Designing an antibody against the nitrogen regulatory protein P-II of Entomospira

A glutamate on one of the target's helices meets both a tyrosine and an arginine of the starting antibody. It belongs to a largely helical site on Entomospira P-II where charged and nonpolar side chains mingle. Every structure and outcome here comes from computation, with nothing measured.

Target sequence: MSQQEKLYRIEIIANQAVRDEIIKEFTVIGCNHYTEIPLAYGKGRQEPKQGDSIWPETNIILIIYANHKTLLDIKSAIAIIKETFPHEGIKMFVLEQS

Starting antibody Fv: VH: DVQLQESGPSLVKPSQTLSLTCSVTGDSITSRAWSWIRKFPGNRLEYMGFVNYLGDTRYNPSLKSRISITRDTSKNQYYLDLNSVTTEDTATYYCANRAQDYWGQGTLVTVSA VL: DIVLTQSPATLSVTPGNSVSLSCRASQSVDEYLHWYQQKSHESPRLLIKYAEYRESGIPSRFSGSGSGTDFTLSINSVETEDFGMYFCQQGESAPRTFGGGTKLEIK

Folding the sequences together gives this model.
């Protein structure tokens, strides 16, 4: 069975610091239909360094409904951003719609 | 539509730096990521690396510190510098966008004494 | 690096007949396998992305299948303009790597 007919809900939770990089990748791959929650506060795992206080995370949330090809495009783009900015938090969740 | 054109010398001596230019028309070079790919005699292709739309680079580890990819956004050009070349660097060099759906026509560079 | 092995190295076919070209990866590349055509004195042309997705403008006689380590490019009813080199490329693991190519030639 071809994966081409399946639909996915994609949720990306990312640090504000990489927001513009992600949106630029979406433009490059032609991913023009997404919802952004532009400010989200989250309690994530933060490791205090040398006694530093816990730093609050300011995140965005991107929600995309996409076909299989667009999912693969997005996964590839996020992998490149993670390699370029390895210390910035980016999490991606994918749900197949049945 | 997007077009790419390689330019530079066709002959380079061993130990010198191979320098190529890719001129891009039909789009701004800041809107995409751009790659260099080469084809050796015998039809072997090698992905050399890319520069992204923010100016960050990734290189094939086989080329390590010999390779540099840069760009000039005012000229809409990006460049390849390959240092310390040997005859094994003789190849046809292509510029292409990172998605590899747009390619230049390629330029043959021969490395010989 | 992930090694892609293409077979056969040369495939002779009479126009109108159908062919299949093989690409095998040394480890799984999931769906991140792409197919290119390169005719003499031309640059490579992307045919198939992600194993099965035909690029815009590519004739429907080209199709791709496979996942993981074993991939096939099929050409139904080969036309005279189809002769040339065919390369697979993986994009799962850096650096991106290419197969050694299959030459499609007239029988």
């Amino acid at each position: 069975m071809s994966q081409q007919e399946k639909l996915y809900r994609i949720e990306i939770i990312a640090n504000q610091a990489v927001r513009d990089e992600i949106i630029k990748e979406f433009t490059v791959i032609g991913c023009n239909h997404y919802t952004e929650i532009p400010l989200a506060y989250g309690k994530g795992r933060q490791e205090p360094k040398q006694g530093d206080s816990i730093w609050p995370e300011t995140n965005i949330i991107l929600i995309i409904y996409a076909n299989h090809k667009t999912l693969l495009d997005i996964k590839s783009a996020i992998a490149i951003i993670k390699e370029t900015f390895p210390h910035e938090g980016i999490k991606m969740f994918v749900l197949e719609q049945s | 539509d997007v077009q790419l054109q390689e330019s530079g010398p066709s002959l380079v001596k061993p130990s010198q730096t191979l320098s190529l230019t890719c001129s891009v028309t039909g789009d701004s070079i800041t809107s995409r990521a751009w790659s260099w790919i080469r084809k050796f005699p015998g039809n072997r292709l090698e992905y050399m690396g890319f520069v992204n739309y923010l100016g960050d680079t990734r290189y094939n580890p086989s080329l390590k510190s010999r390779i540099s990819i840069t760009r000039d956004t005012s000229k809409n050009q990006y460049y390849l510098d390959l240092n310390s070349v040997t005859t094994e660097d003789t190849a046809t060099y292509y510029c292409a966008n990172r998605a590899q759906d747009y390619w230049g026509q390629g330029t043959l560079v021969t490395v010989s004494a | 690096d992930i090694v892609l092995t293409q077979s056969p190295a040369t495939l002779s076919v009479t126009p109108g007949n159908s062919v299949s070209l093989s690409c095998r990866a040394s480890q799984s590349v999931d769906e991140y396998l792409h197919w290119y055509q390169q005719k003499s004195h031309e640059s490579p042309r992307l045919l198939i992305k992600y194993a099965e997705y035909r690029e815009s403008g590519i004739p429907s006689r080209f199709s791709g299948s496979g996942s993981g380590t074993d991939f096939t490019l099929s050409i139904n009813s080969v036309e005279t303009e189809d002769f040339g080199m065919y390369f697979c490329q993986q994009g799962e693991s850096a650096p991106r790597t290419f197969g050694g190519g299959t030459k499609l030639e007239i029988k």

H: and L: mark the antibody's heavy and light chains, each numbered sequentially, and residues without a prefix are the target's. The glutamate is E25. The heavy chain also reaches E21, K24, I80, E83 and T84, while the light chain covers Q4, H68, K69, L72 and D73. The starting design is the first lead.

1. What does H:Y53->H/H:R58->T/L:E31->D do? H:Y53 hydrogen-bonds to E25 and the E21 backbone and lies against K24, H:R58 forms a salt bridge with E83, and L:E31 touches L72. The mutant underperforms the current lead in silico, and the model cannot place it reliably. All three side chains get shorter, so lost reach is plausible, but none can be singled out.

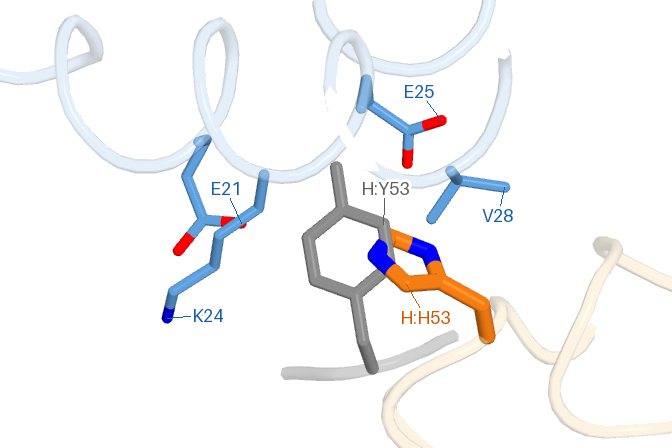
H:Y53->H near E21, K24, E25 and V28, with the old side chain gray, the new one orange and the target's residues blue. Each close-up shows one of several predicted models, with close polar atoms joined by dashes; the text goes by what most predictions agree on, which may be fewer bonds.

2. How does H:Y53->R/H:L54->F fare? These CDR-H2 neighbors both contact E21, and H:Y53 also meets K24 and E25. The mutant is expected to be a much weaker binder. No dependable pose emerges to explain why. Arginine might seem suited to the glutamates, but it could also be repelled by K24, and phenylalanine adds bulk next door.

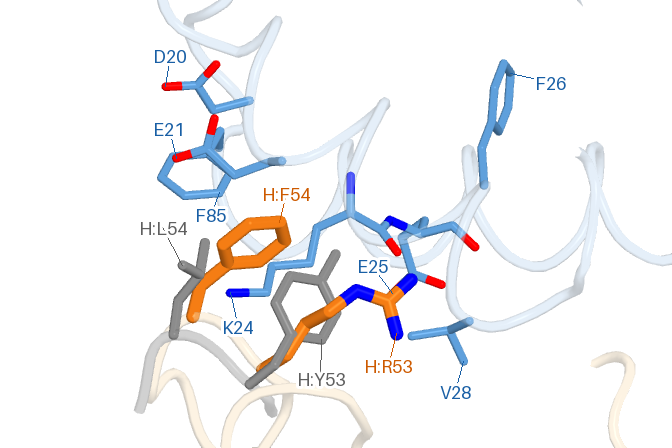
H:Y53->R/H:L54->F overlaid on the lead's pose, near E21, K24, E25 and F85.

3. What follows from H:Y53->W/H:L54->Y/H:R98->Y? Alongside the same CDR-H2 pair, this changes H:R98 in CDR-H3, which pairs with E25 and rests on I80. The substitutions are expected to reduce affinity sharply, and the binding geometry becomes uncertain. Three large rings may be more than this surface can accommodate.

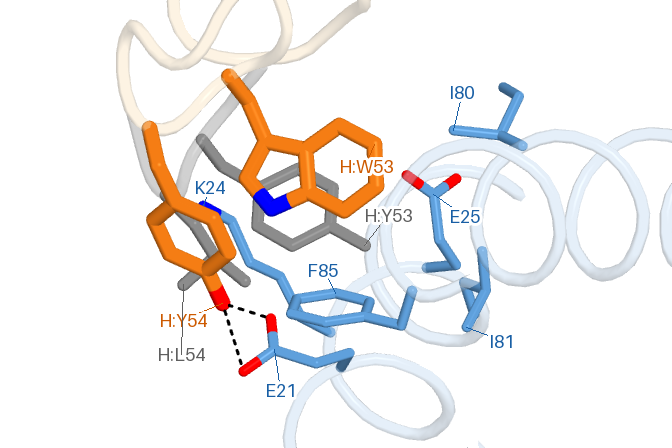
H:Y53->W/H:L54->Y near E21, K24, E25, I80 and F85.

4. What is the effect of H:R98->G/L:Y50->R? H:R98 contacts E25 and I80, while L:Y50 in CDR-L2 lies across K69, L72 and D73 and hydrogen-bonds to D73. The pair is expected to hurt badly. With no trustworthy pose, the reason is conjecture: glycine offers I80 no side chain, and arginine replaces a flat ring with a positive charge near K69.

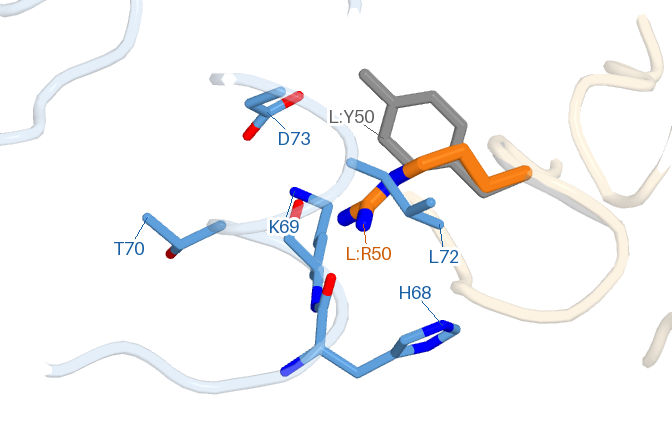
L:Y50->R overlaid on the lead's pose, near H68, K69, L72 and D73.

5. How does H:A99->Y/L:Y32->F compare? H:A99 in CDR-H3 makes no lasting contact, and L:Y32 in CDR-L1 rests on L72. This mutant outperforms the starting design in silico and becomes the current lead. H:Y99 hydrogen-bonds to E25 and lays its ring against V28, I29 and I80, while L:F32 keeps L72 and adds K75. Elsewhere, the H:T30 backbone bonds to K24 and H:D56 leaves T84. Covering a nonpolar patch while satisfying E25 probably helps, although the two substitutions are not tested separately.

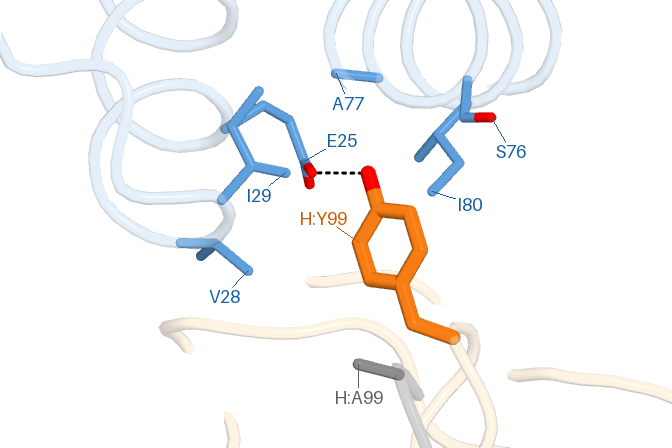
H:A99->Y among E25, V28, I29, S76, A77 and I80.

6. What comes of H:Y53->M/H:R98->V? In the current lead, H:Y53 touches E21, K24 and E25 without its earlier hydrogen bonds, and H:R98 rests on I80 with its salt bridge now to E83. The pair is expected to enhance affinity, and both are carried forward. H:M53 lies along K24, E25 and V28, and H:V98 keeps I80. H:F50 gains I80 and T84, and H:D56 returns to T84, though the H:T30 bond goes. Slimmer nonpolar side chains may let the heavy chain settle more snugly, making the salt bridge dispensable.

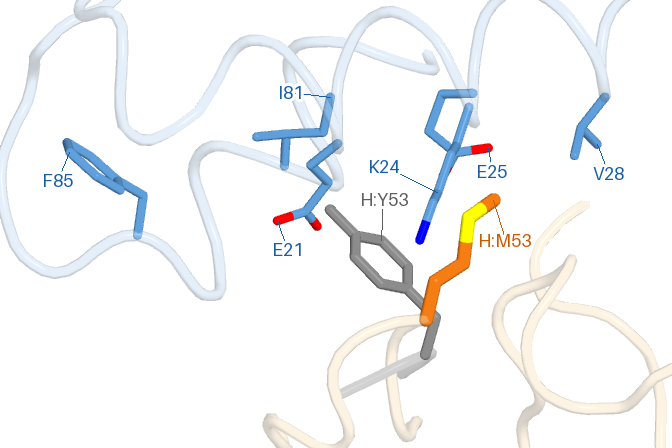
H:Y53->M near E21, K24, E25 and V28.

7. Where does H:N52->A/H:L54->A/L:E52->S leave the design? H:N52 hydrogen-bonds to T84, H:L54 leans on E21, and L:E52 only grazes Q3 and H68. The mutant is expected to be a stronger binder and takes over as the current lead. H:A52 sits against T84, H:A54 just brushes E21 and F85, and L:S52 makes no stable contact. H:R58 gains hydrogen bonds to the E83 and T84 backbone, H:D56 reaches F85, and L:K49 is no longer close to the like-charged K69. H:F50 gives up T84, and H:Y99 gives up I80. Trimming CDR-H2 may improve its fit, but the credit belongs to the set.

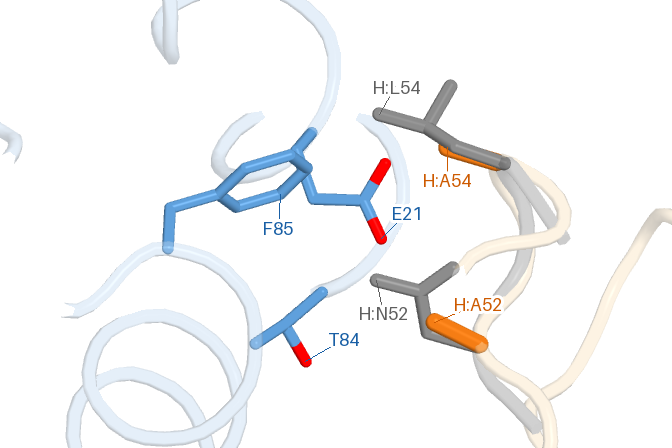
H:N52->A/H:L54->A near E21, T84 and F85.

8. What happens with H:A52->E/H:D56->E/L:Y50->H? H:A52 touches T84, H:D56 touches T84 and F85, and L:Y50 rests on L72 while hydrogen-bonding to D73 and S76. The set is expected to hurt. H:E52 brings negative charge close to E21, while H:E56 keeps the old contacts. L:H50 bonds to D73 but not S76, and the hydrogen bond from L:E31 to H68 disappears. Repulsion and lost hydrogen bonds are both likely costs.

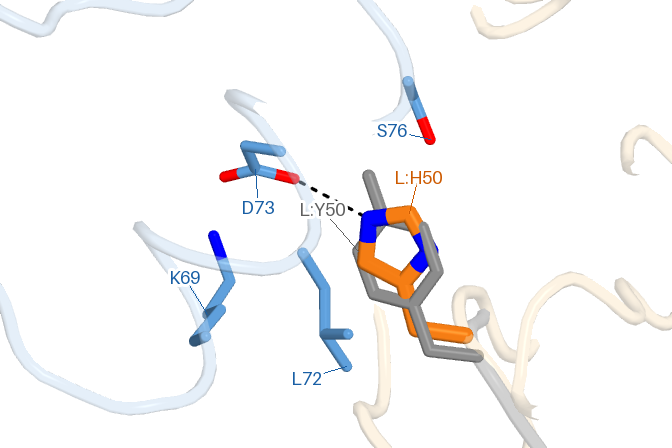
L:Y50->H near K69, L72, D73 and S76.

9. What does H:Y99->W/L:Y50->F change? H:Y99 bonds to E25 and covers V28, I29, S76 and A77, and L:Y50 bonds to D73 and S76. In silico, the mutant underperforms the current lead. H:W99 preserves the E25 bond and trades V28 for I80. L:F50 stays against L72, D73 and S76 but has no hydroxyl to bond with. That loss is a likely cause, though tryptophan may contribute.

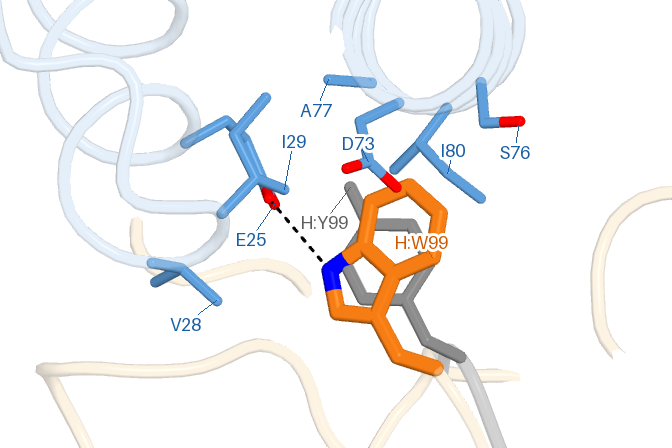
H:Y99->W among E25, V28, I29, S76, A77 and I80.

10. How does H:Y99->L/L:Y53->K turn out? H:Y99 links E25 to the patch around I29, while L:Y53 lies against Q4, H68 and K69 and hydrogen-bonds to H68. A large drop in affinity is expected, and the model finds no convincing placement. Leucine cannot bond to E25, and lysine would bring positive charge toward K69, so either could be responsible.

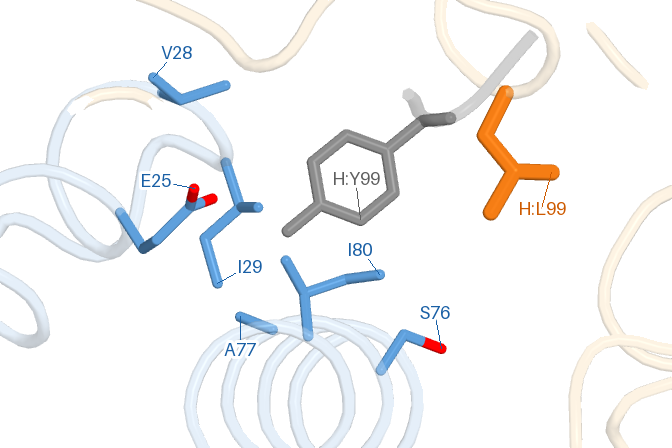
H:Y99->L overlaid on the lead's pose, near E25, V28, I29 and I80.

11. What is the result of H:D56->I/L:R54->L? H:D56 lies against T84 and F85, and L:R54 has no persistent contact. Expected affinity is about unchanged, so the current lead stays. H:I56 touches the same residues, L:L54 remains off the target, and L:K49 moves close to K69 again. The contact at H:56 apparently needs no negative charge.

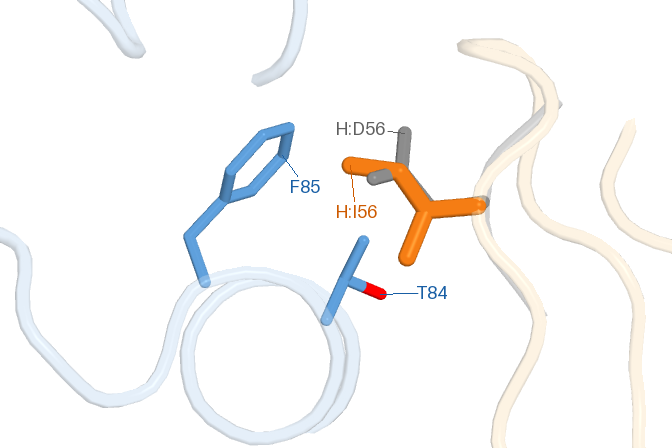
H:D56->I beside T84 and F85.

12. How does the model judge L:F32->W/L:R96->E? L:F32 rests on L72 and K75, while L:R96 in CDR-L3 only skims I80. The mutant underperforms by a wide margin in silico and has no reliable pose. Tryptophan may crowd the helix, or the new negative charge may sit poorly on a face that includes E83.

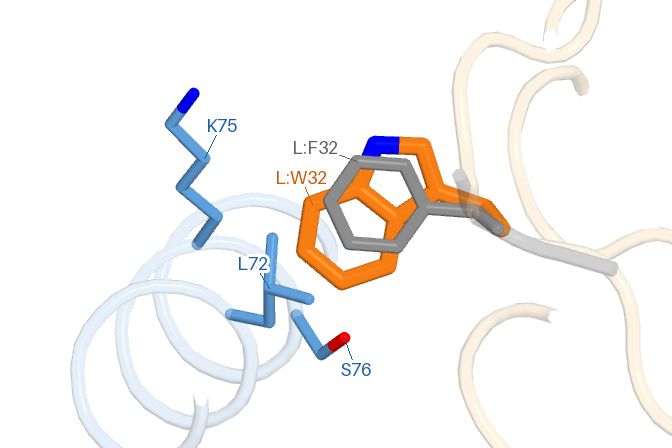
L:F32->W overlaid on the lead's pose, near L72, K75 and S76.

13. What about L:F32->M/L:S93->K/L:R96->P? L:F32 covers L72 and K75, L:S93 makes no regular contact, and L:R96 grazes I80. The mutant performs on a par with the current lead in silico and is not adopted. L:M32 shifts to K75 and S76, while neither L:K93 nor L:P96 engages the target. A ring at L:32 and an arginine at L:96 both seem dispensable, which suggests that the previous mutant suffers more from what it adds than from what it removes.

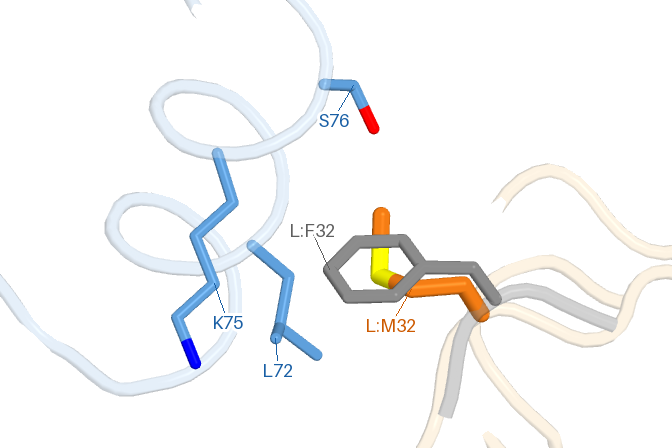
L:F32->M near L72, K75 and S76.

14. What does H:F50->G/H:M53->W/H:Y99->E bring? H:F50 touches I80 and E83, H:M53 touches K24, E25 and V28, and H:Y99 bonds to E25 beside I29. The result is expected to be a far weaker binder. H:G50 loses contact, H:W53 swaps V28 for E21, and H:E99 abandons the nonpolar patch while putting negative charge next to E25. H:A52 also leaves T84, and L:Y50 loses its S76 bond. Repulsion and lost nonpolar cover probably compound each other.

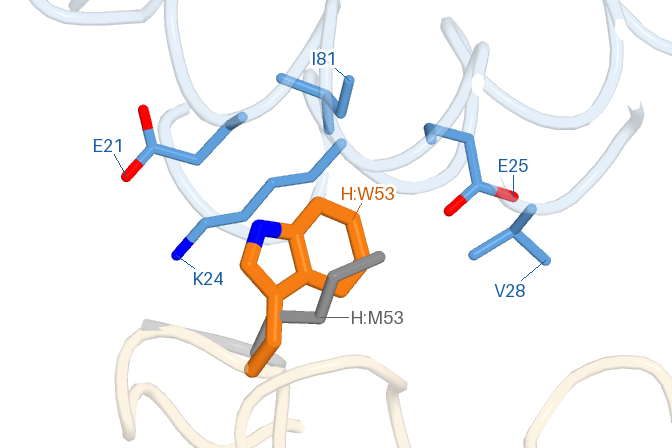
H:M53->W near E21, K24, E25 and V28.

15. How does L:F32->Y/L:Y50->W perform? Both old rings rest on L72, with L:F32 also touching K75 and L:Y50 bonding to D73 and S76. The pair is expected to reduce affinity. L:W50 covers L72 and K75 and keeps the S76 bond but loses D73, and L:Y32 moves to A79. Other contacts shuffle: L:E31 pairs with K75 and H:Y99 regains I80, while H:F50 loses I80 and H:A52 loses T84. The larger rings may nudge the whole antibody out of register.

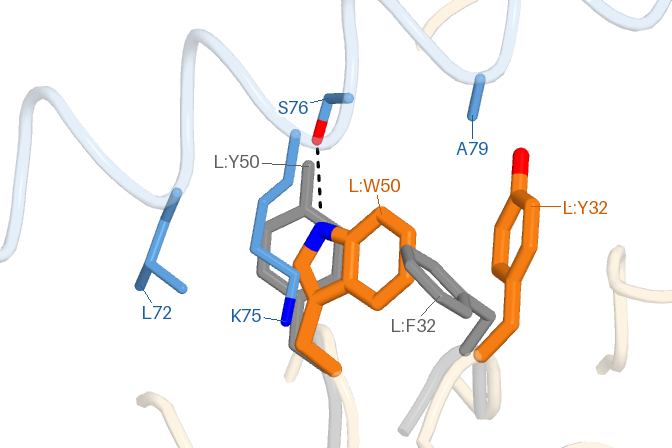
L:Y50->W/L:F32->Y near L72, K75, S76 and A79, with the lead overlaid on the mutant's pose.

16. What results from H:Y99->F/L:E31->D/L:R96->W? H:Y99 bonds to E25 and covers V28 and I29, L:E31 bonds to H68 and touches L72, and L:R96 brushes I80. The mutant is expected to be a weaker binder. H:F99 contacts only S76 and I80, L:D31 turns to a salt bridge with K75, and L:W96 meets E83. L:F32 slides from L72 and K75 to A79, and L:Y50 loses its D73 bond. The H:Y99 hydroxyl may help hold the pose, though the other substitutions could also drive the shift.

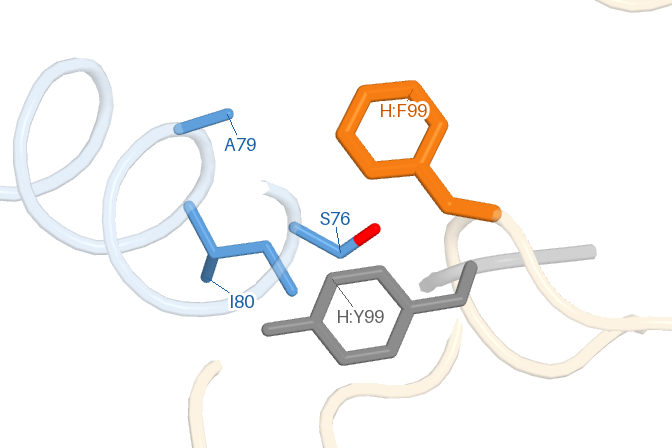
H:Y99->F near S76, A79 and I80, with the lead overlaid on the mutant's pose.

The best design overall is mutant 7, which carries H:N52->A/H:Y53->M/H:L54->A/H:R98->V/H:A99->Y/L:Y32->F/L:E52->S. It is expected to be a much stronger binder than the start, and its interface is modelled with confidence.

Final antibody Fv: VH: DVQLQESGPSLVKPSQTLSLTCSVTGDSITSRAWSWIRKFPGNRLEYMGFVAMAGDTRYNPSLKSRISITRDTSKNQYYLDLNSVTTEDTATYYCANVYQDYWGQGTLVTVSA VL: DIVLTQSPATLSVTPGNSVSLSCRASQSVDEFLHWYQQKSHESPRLLIKYASYRESGIPSRFSGSGSGTDFTLSINSVETEDFGMYFCQQGESAPRTFGGGTKLEIK

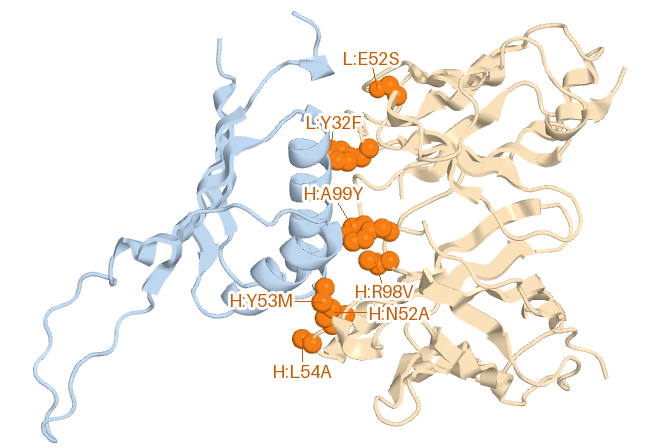
The whole final complex, with the target pale blue, the binder pale orange and the side chains that differ from the start as orange spheres.

The predictions favor a binder built around two tyrosines, each combining a ring that covers nonpolar surface with a hydroxyl that meets a carboxylate. H:Y99 spans V28, I29 and A77 and bonds to E25, while L:Y50 rests on L72 and bonds to D73 and S76. Every mutant replacing either tyrosine underperforms in silico, although each carries other substitutions too.

Around them, the predictions favor modest nonpolar side chains: methionine at H:53 toward V28, valine at H:98 beside H:F50 on I80, alanine at H:52 and H:54, and phenylalanine or methionine at L:32. Polar contacts complete the site, with H:R58 on the E83 and T84 backbone, L:K49 on D73, and L:E31 and L:Y53 on H68. H:56 and L:93 appear tolerant. The predictions argue against negative charge near E21 or E25, new positive charge near K69, and bulkier rings at H:53, H:54, L:32 or L:50.